The target is a DUF192 domain-containing protein from Alphaproteobacteria: MINSYKIVYKRKNNMHLKIINFFFYLFLIHLNVNVLNASNIIYGAVELKKSNTFLKVEIADTIEKRRKGLMFRKFLDKEKGMLFVLPSEDLASVWMKNTLFSLDIIFISKDKLIVDFIEKTIPLSEKIYTTKKNIKYILEVNSGLIESLKIRLGDEINIEY

The starting binder is a nanobody, numbered sequentially along its chain: QVQLQESGGGVVGPGGSLRLACAFSGRGVSTFIIAWFRQTPGEERDFVAAINGRGDSTSYGDFVEGRFTITRDNAKNTVNLQMNFLKPEDTADYYCAAIDPYGRVGTEFYWGQGTQVTVSS

Here is the predicted structure of the unmutated complex.
């Protein structure tokens, strides 16, 4: 993954090659620091117990992570999702601003029961969805999962993170 | 500091109309989402309507069924809820809330004190 940039600069010889390699290393150090700074990304798992389906989820448990959510993402793998963790069981608002693909959004109580959901959200929509019940978690997945897995209100889930 | 004050509640007969107002103040509040909720004793708050900061996107709870209209006037720092064809089931305390619009999921709600609506049988 680093090799392609290094290969381009390796074709220059002698003194210029040494200087380019030095700045290439400084560039790589800067990229690695940025990657390490972003390494506070936490992953977890969600089991949809009725269907024995497992999802690898990115955990949004801070205000900054919840604000960003899946904004600007180009895609989400079919077996992956994002789990929003609220600081306490409460109301939340959700919209699709800056979100480039359709989602199924699943609202989950502190007892890990599905209490509401929205299917096939419209990308980039600024329509505001507010929860009707207090919730602890929001699970976001690719659209179509609720229909394909026959997800219903009251379904149990397991959360590990 | 965001502050909200509801007004316009009262008693009305079935089929009647009321107009609720939410006066809001605070730094940046003209960009906040303003929403109405209602609550009956012993129940959780129920979503009524919401309007974005620009006033060009609205949403309504299912039970509204086209009877209510939310509007916003940022020059006067007010949001109004016009409620028509009121039913006894609409009897509740009505609260406005301000919601910070920065992000996919918002969890900071700033609440008013509420105004009582009673639809007498």
């Amino acid at each position: 993954m680093i090799n392609s940039y290094k290969i381009v600069y390796k074709r220059k010889n002698n003194m210029h090659l040494k200087i380019i390699n030095f700045f290439f290393y400084l560039f790589l150090i800067h990229l690695n620091v940025n990657v390490l700074n972003a390494s506070n990304i936490i992953y977890g798992a969600v089991e949809l117990k009725k269907s024995n389906t497992f999802l690898k989820v990115e955990i949004a448990d801070t205000i900054e992570k919840r604000r960003k959510g899946l904004m600007f993402r180009k895609f989400l793998d079919k077996e992956k999702g994002m789990l929003f963790v609220l600081p306490s069981e409460d109301l939340a608002s959700v919209w699709m601003k800056n979100t480039l693909f359709s989602l199924d959004i699943i609202f989950i109580s502190k007892d890990k029961l599905i209490v509401d959901f929205i299917e096939k959200t419209i990308p980039l929509s600024e329509k505001i969805y507010t929860t009707k019940k207090n919730i602890k978690y929001i699970l976001e997945v690719n659209s179509g999962l609720i229909e394909s897995l026959k997800i219903r209100l009251g379904d149990e889930i397991n959360i590990e993170y | 500091q965001v502050q909200l004050q509801e007004s316009g509640g009262g008693v009305v007969g079935p089929g009647g109309s009321l107009r609720l107002a939410c006066a809001f103040s605070g730094r940046g509040v003209s960009t906040f989402i303003i929403a109405w909720f209602r609550q009956t004793p012993g129940e959780e708050r129920d979503f009524v309507a919401a309007i974005n900061g620009r006033g060009d996107s609205t949403s309504y709870g299912d039970f509204v069924e086209g009877r209510f209209t939310i509007t916003r006037d940022n020059a006067k720092n007010t949001v109004n809820l016009q409620m028509n064809f009121l039913k006894p089931e609409d009897t509740a305390d009505y609260y406005c809330a301000a919601i910070d619009p920065y992000g996919r999921v918002g969890t900071e709600f700033y609440w008013g004190q509420g105004t009582q609506v009673t639809v007498s049988s």

Every structure and outcome here comes from computational prediction, not from laboratory measurement.

Would you expect the binder variant G103S with F109Y to bind more tightly or more loosely than the starting design, our current lead?

Prediction: More loosely. In the binder's CDR3 loop, the G103 backbone hydrogen-bonds to target W95, and F109 rests against target L91 and A92. The variant cannot be placed reliably. Serine may restrict the loop, or tyrosine's hydroxyl may suit a nonpolar patch poorly, but we cannot separate the two.

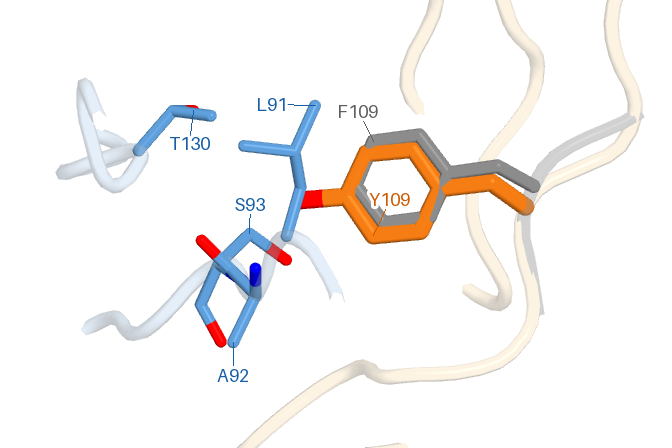
F109Y beside target L91, A92, S93 and T130, with the old side chain gray, the new one orange and target residues blue. Each close-up shows one of several predicted models, with close polar atoms joined by dashes; only those that persist from model to model count as bonds in the text.

Does Y102L with R104G reduce the binder's predicted affinity?

Prediction: Yes, sharply. Binder Y102 only grazes target R67, but R104 forms a salt bridge with target E140, hydrogen-bonds to R67, W95 and T99, and lies against M71. No dependable pose emerges for the variant, and losing arginine's long, charged side chain is the likelier cause.

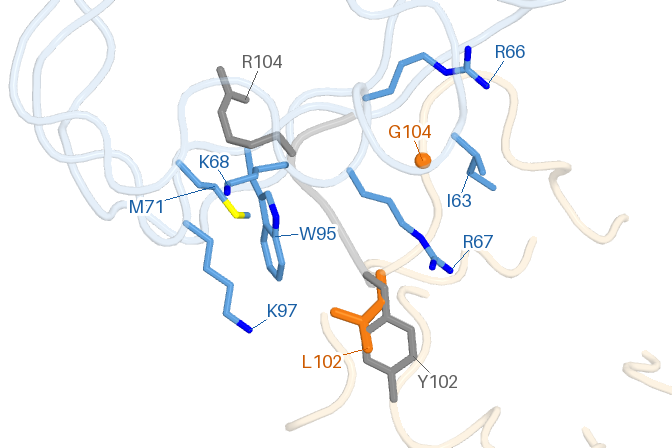
R104G and Y102L, laid onto the earlier design's pose, near target R67, K68, M71 and W95.

Is the variant I51V with V105T expected to bind more tightly than the current lead?

Prediction: No, far less tightly. Binder I51, in CDR2, brushes target I128, while V105 nestles against target F84 and I138. Threonine resembles valine in shape but would bring a hydroxyl into that greasy spot. This is only a plausible cause, since two residues change and the new pose is uncertain.

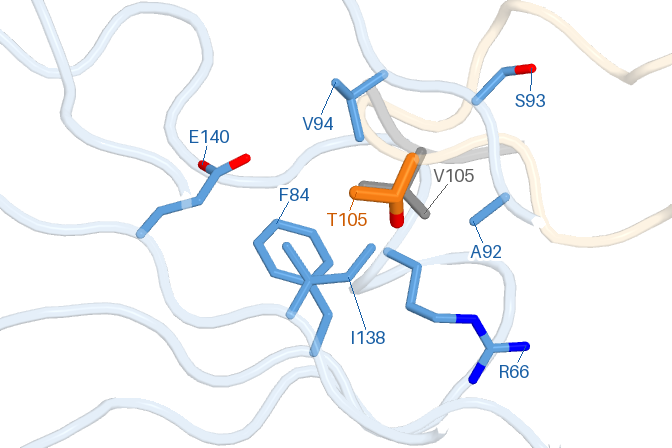
V105T among target F84, V94, I138 and E140.

Can S59Y be regarded as beneficial for modelled engagement of the target?

Prediction: No, it is detrimental. Binder S59, in CDR2, touches target K127 and hydrogen-bonds to the backbone of I128. The tyrosine variant has no trustworthy pose; its ring is probably too large to preserve that close approach.

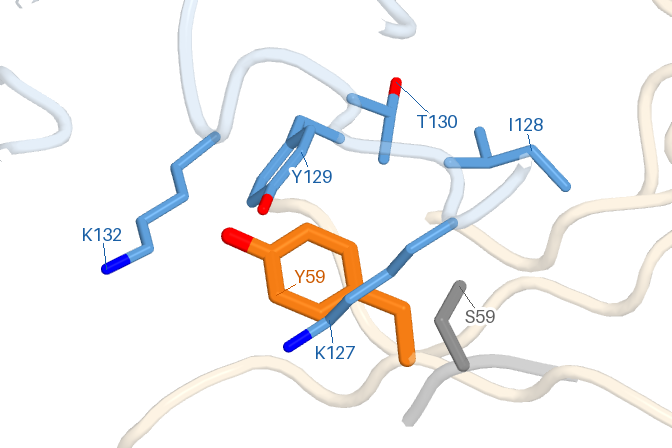
S59Y beside target K127, I128, Y129 and T130.

Suppose we are deciding whether to order R104N with F109R. Should we expect better or worse binding than the current lead?

Prediction: Much worse, with no settled pose. Asparagine is neutral and shorter than arginine, so it cannot replace the salt bridge to target E140. Arginine at binder position 109 would put a charge beside nonpolar target L91 and A92. Either mutation could be responsible.

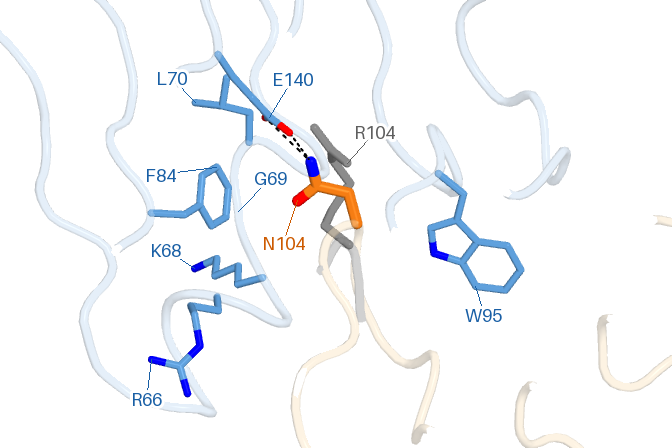
R104N near target K68, G69, W95 and E140.

Does P101I with Y102L hurt predicted binding?

Prediction: No, binding is essentially unchanged. Binder P101 and Y102 only skim target W95 and R67, respectively. Now I101 lies against target S93, V94 and W95, and L102 against R67. Meanwhile, binder V105 gains contact with target V94 but loses a backbone hydrogen bond to R66. Gains and losses may cancel, and neither mutation is kept.

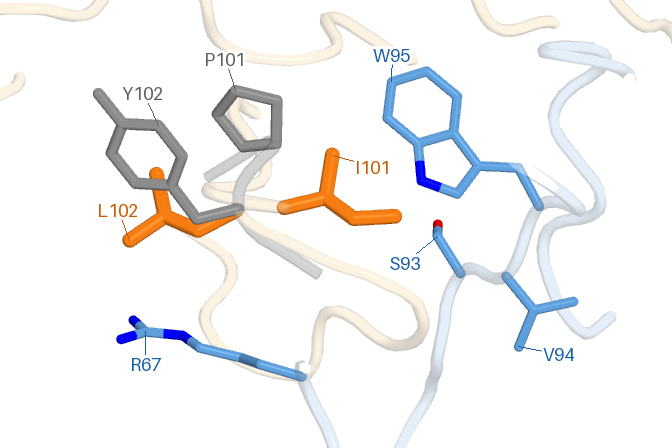
P101I and Y102L beside target R67, S93, V94 and W95.

Would you expect A50G with S59N to bind more tightly or more loosely than the current lead?

Prediction: Neither; it binds about as well. Glycine gives up binder A50's faint contact with target I128. Binder N59 loses serine's contact with target K127 but keeps the hydrogen bond to the I128 backbone, suggesting that a modest polar side chain suffices. The salt bridge from binder R54 to target E126 also disappears. The starting design remains the current lead.

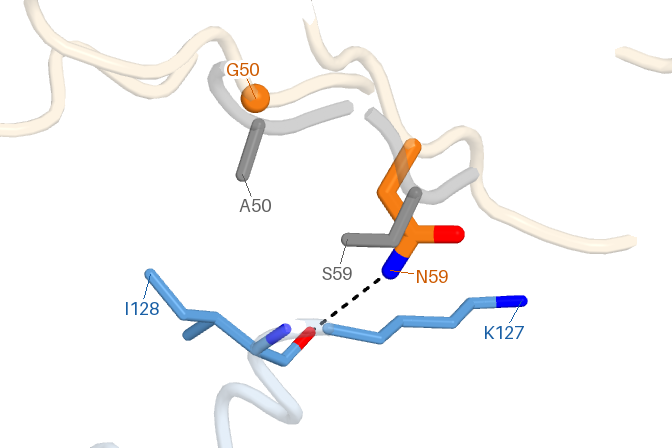
S59N and A50G beside target K127 and I128.

Does N52L with F109W reduce the computed affinity?

Prediction: Yes, greatly. Binder N52 has only glancing contact with target E126 and I128, while F109 leans on target L91 and A92. Leucine removes a polar group, and tryptophan may be too bulky for its site. Without a credible pose, we cannot assign the blame.

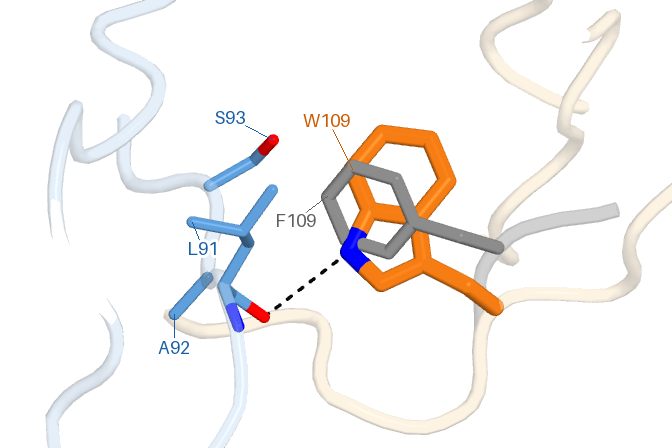
F109W beside target L91, A92 and S93.

Is R54K with G106F expected to bind more tightly than the current lead?

Prediction: Yes, more tightly. Binder G106 offers only backbone hydrogen bonding to target S93. F106 keeps this and lays its ring against target S93, V94 and W95. Binder K54 has no lasting contact where arginine paired with target E126. Binder D100 loses its salt bridge to target R67, and V105 trades its bond to target R66 for contact with V94. The added nonpolar contact plausibly outweighs these losses, though the pair alone cannot prove it. Both mutations carry forward.

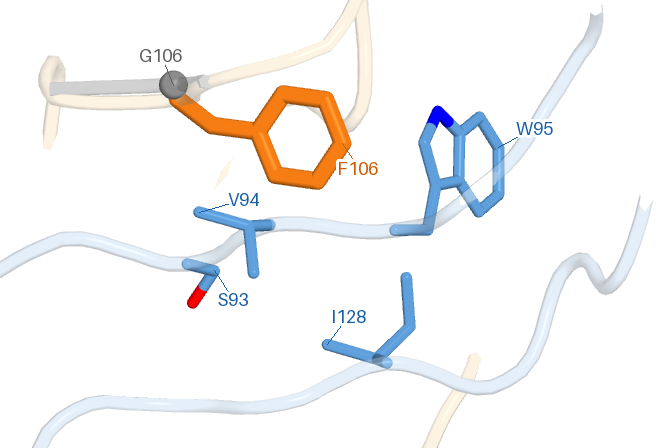
G106F beside target S93, V94, W95 and I128.

Can P101I be regarded as beneficial for predicted binding in this new setting?

Prediction: No, it is strongly detrimental. Binder P101 now rests on target W95, and the variant finds no convincing pose. Recall that isoleucine is tolerated alongside Y102L when position 106 is glycine. There it covers target S93, V94 and W95, the very patch F106 now occupies, so the two side chains may compete for space.

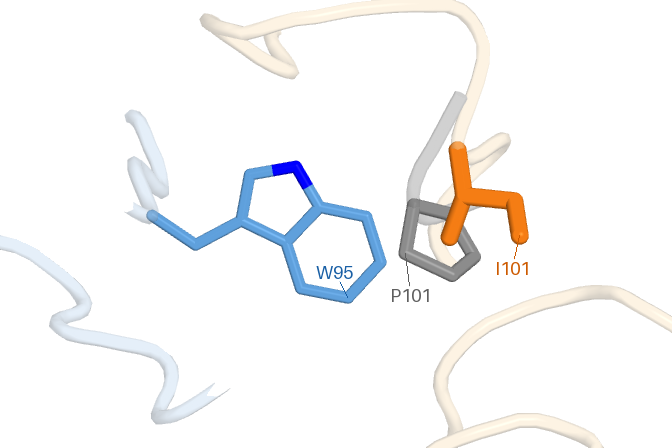
P101I beside target W95.

If we order Y102I, should we expect better or worse binding than the current lead?

Prediction: Better; binding improves. Both tyrosine and isoleucine sit against target R67, and binder F106 loses its contact with target V94, so the contacts do not explain the gain. Y102I joins the current lead.

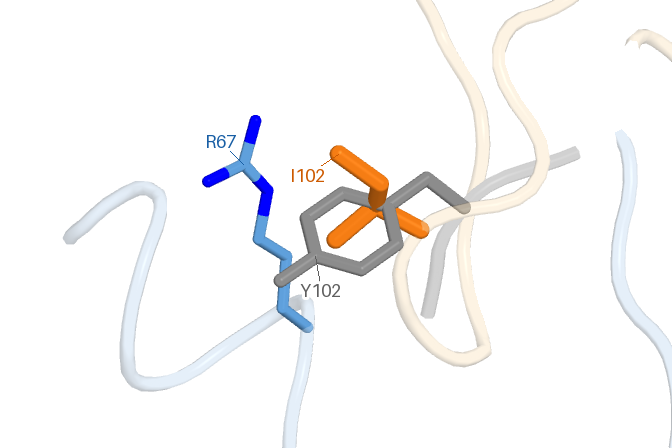
Y102I beside target R67.

Does S57A with T58G hurt modelled binding?

Prediction: No, it helps. Binder A57 still touches target E126 but lacks serine's hydrogen bond to that residue's backbone. Position 58 grazes target K127 both before and after. Binder D56 now sits near the like-charged target E126, and binder W111 loses contact with target L91. None of this accounts for the improvement, although glycine might let CDR2 settle more comfortably. Both mutations are kept.

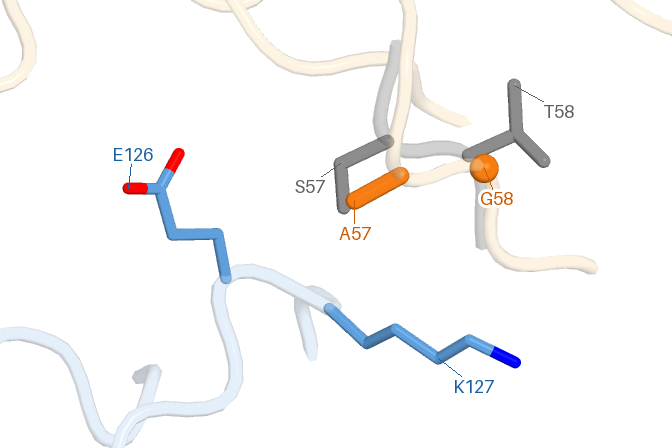
S57A and T58G beside target E126 and K127.

Would you expect F106G to bind more tightly or more loosely than the current lead?

Prediction: Far more loosely. The backbone bond to target S93 survives, but the ring's contacts with target S93, W95 and I128 vanish. Binder I33, A50 and N52 also lose their respective contacts with target W95, I128 and E126, and new contacts from binder R104 and F109 apparently do not compensate. This reversal isolates the phenylalanine and supports crediting it for the earlier gain. F106 stays.

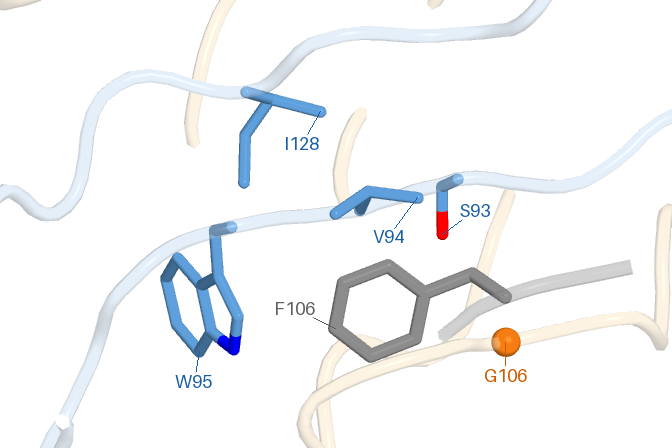
F106G beside target S93, V94, W95 and I128.

Does I33K with G103E reduce the predicted affinity?

Prediction: Yes, severely. Binder I33, in CDR1, lies against target W95 and I128, an unwelcoming surface for a charged lysine. Glutamate at binder position 103 might disturb the backbone hydrogen bond to target W95. The variant cannot be placed with confidence, and although both variants that replace G103 fare worse, each carries another mutation.

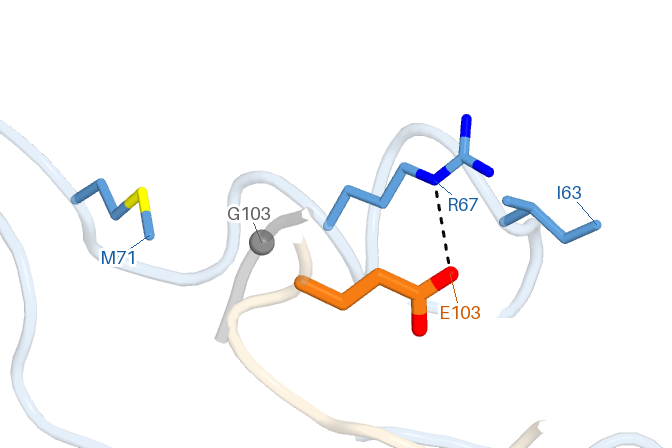
G103E near target I63, R67 and M71.

Is V105L with F106D expected to bind more tightly than the current lead?

Prediction: No, much less tightly, and its pose is unresolved. Leucine may overfill the space that binder V105 occupies against target F84 and I138. Aspartate replaces the ring beside target W95 and I128 with a short, charged group that is costly to bury. Both could contribute.

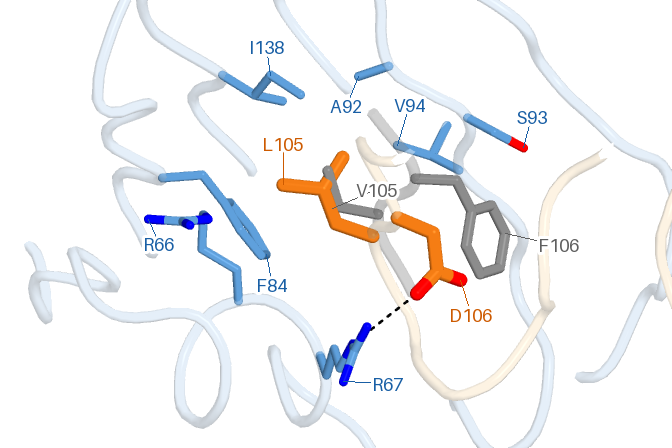
V105L and F106D among target F84, S93, V94 and I138.

Can N52T with F106L be regarded as beneficial for modelled engagement?

Prediction: No, it is detrimental. Binder T52 only skims target E126, where asparagine makes a hydrogen bond. L106 retains the backbone bond and the contacts with target S93 and W95, but no longer reaches I128. A new salt bridge from binder E108 to target R67 does not rescue the variant. The decline is milder than with glycine at 106, suggesting that leucine partly stands in for the ring.

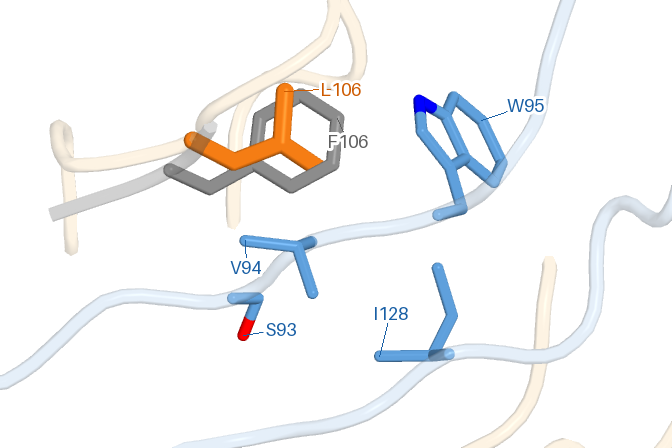
F106L beside target S93, V94, W95 and I128.

Suppose we order G58L with S59L. Is it predicted to bind better or worse than the current lead?

Prediction: Worse; binding drops steeply. Binder G58 brushes target K127, and S59 hydrogen-bonds to the target I128 backbone. No reliable pose is found with the leucines, which may crowd this stretch and whose side chains cannot hydrogen-bond.

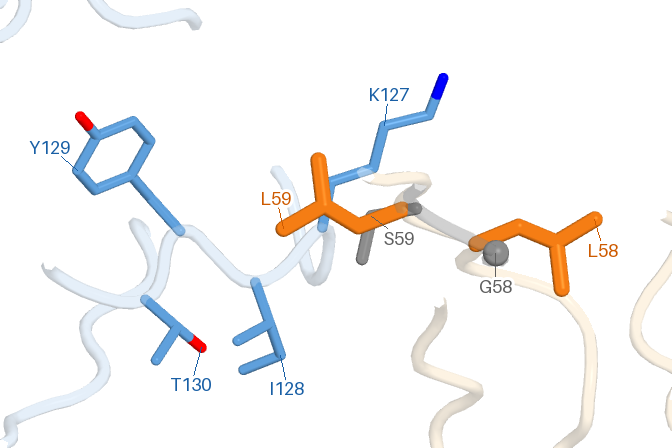
S59L and G58L, laid onto the earlier design's pose, near target K127, I128, Y129 and T130.

Does I34F hurt computed binding?

Prediction: No, binding is essentially unchanged. Neither side chain at this CDR1 position keeps in touch with the target. Polar contacts shift elsewhere: binder K54 gains a salt bridge to target E126, and binder N52 switches to that residue's backbone, while A57 loses contact with it. These shifts bring no clear advantage, and I34F is not kept.

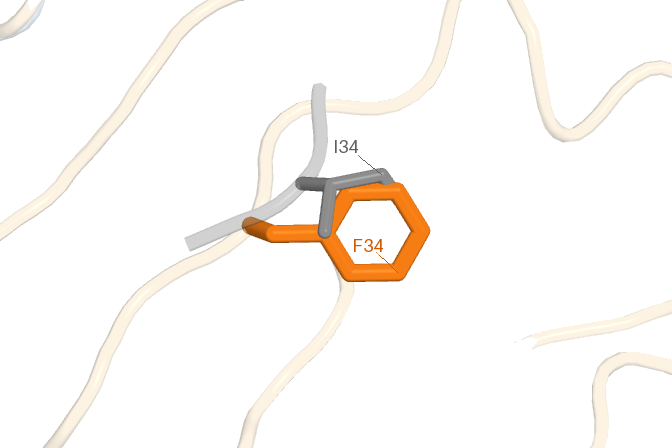
I34F in the binder, with no target residue close enough to be drawn.

The best design overall carries R54K, S57A, T58G, Y102I and G106F. It is predicted to bind far better than the starting design, with a confidently modelled interface.

Its sequence is: QVQLQESGGGVVGPGGSLRLACAFSGRGVSTFIIAWFRQTPGEERDFVAAINGKGDAGSYGDFVEGRFTITRDNAKNTVNLQMNFLKPEDTADYYCAAIDPIGRVFTEFYWGQGTQVTVSS

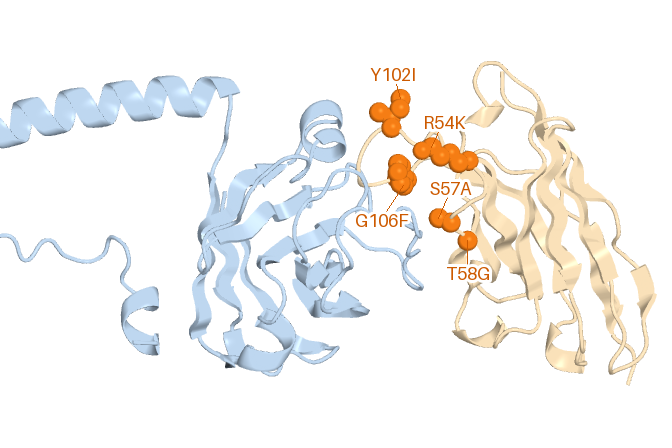
The whole final complex, with the target pale blue, the binder pale orange and side chains that differ from the start as orange spheres.

So what does this target want from a binder? The predictions favor a CDR3 that hydrogen-bonds through its backbone to target R67, S93 and W95 while covering the nearby nonpolar surface. The clearest side-chain preference is phenylalanine at binder position 106, reaching target W95 and I128, with proline retained at 101. Isoleucine is favored over tyrosine at 102. Paired mutations suggest keeping glycine at 103, arginine at 104 for target E140, valine at 105 for target F84 and I138, and phenylalanine at 109 for target L91.

Outside CDR3, the predictions favor nonpolar I33, alanine and glycine together at binder positions 57 and 58, and a small hydrogen-bonding residue, serine or asparagine, at 59. Binder framework residues F37 and F47 meet target T130, and D62 pairs with target K132, though no variant tests them. The predictions argue against charges facing the nonpolar patches, bulky residues at 59, and neighboring side chains that compete for the same piece of the target.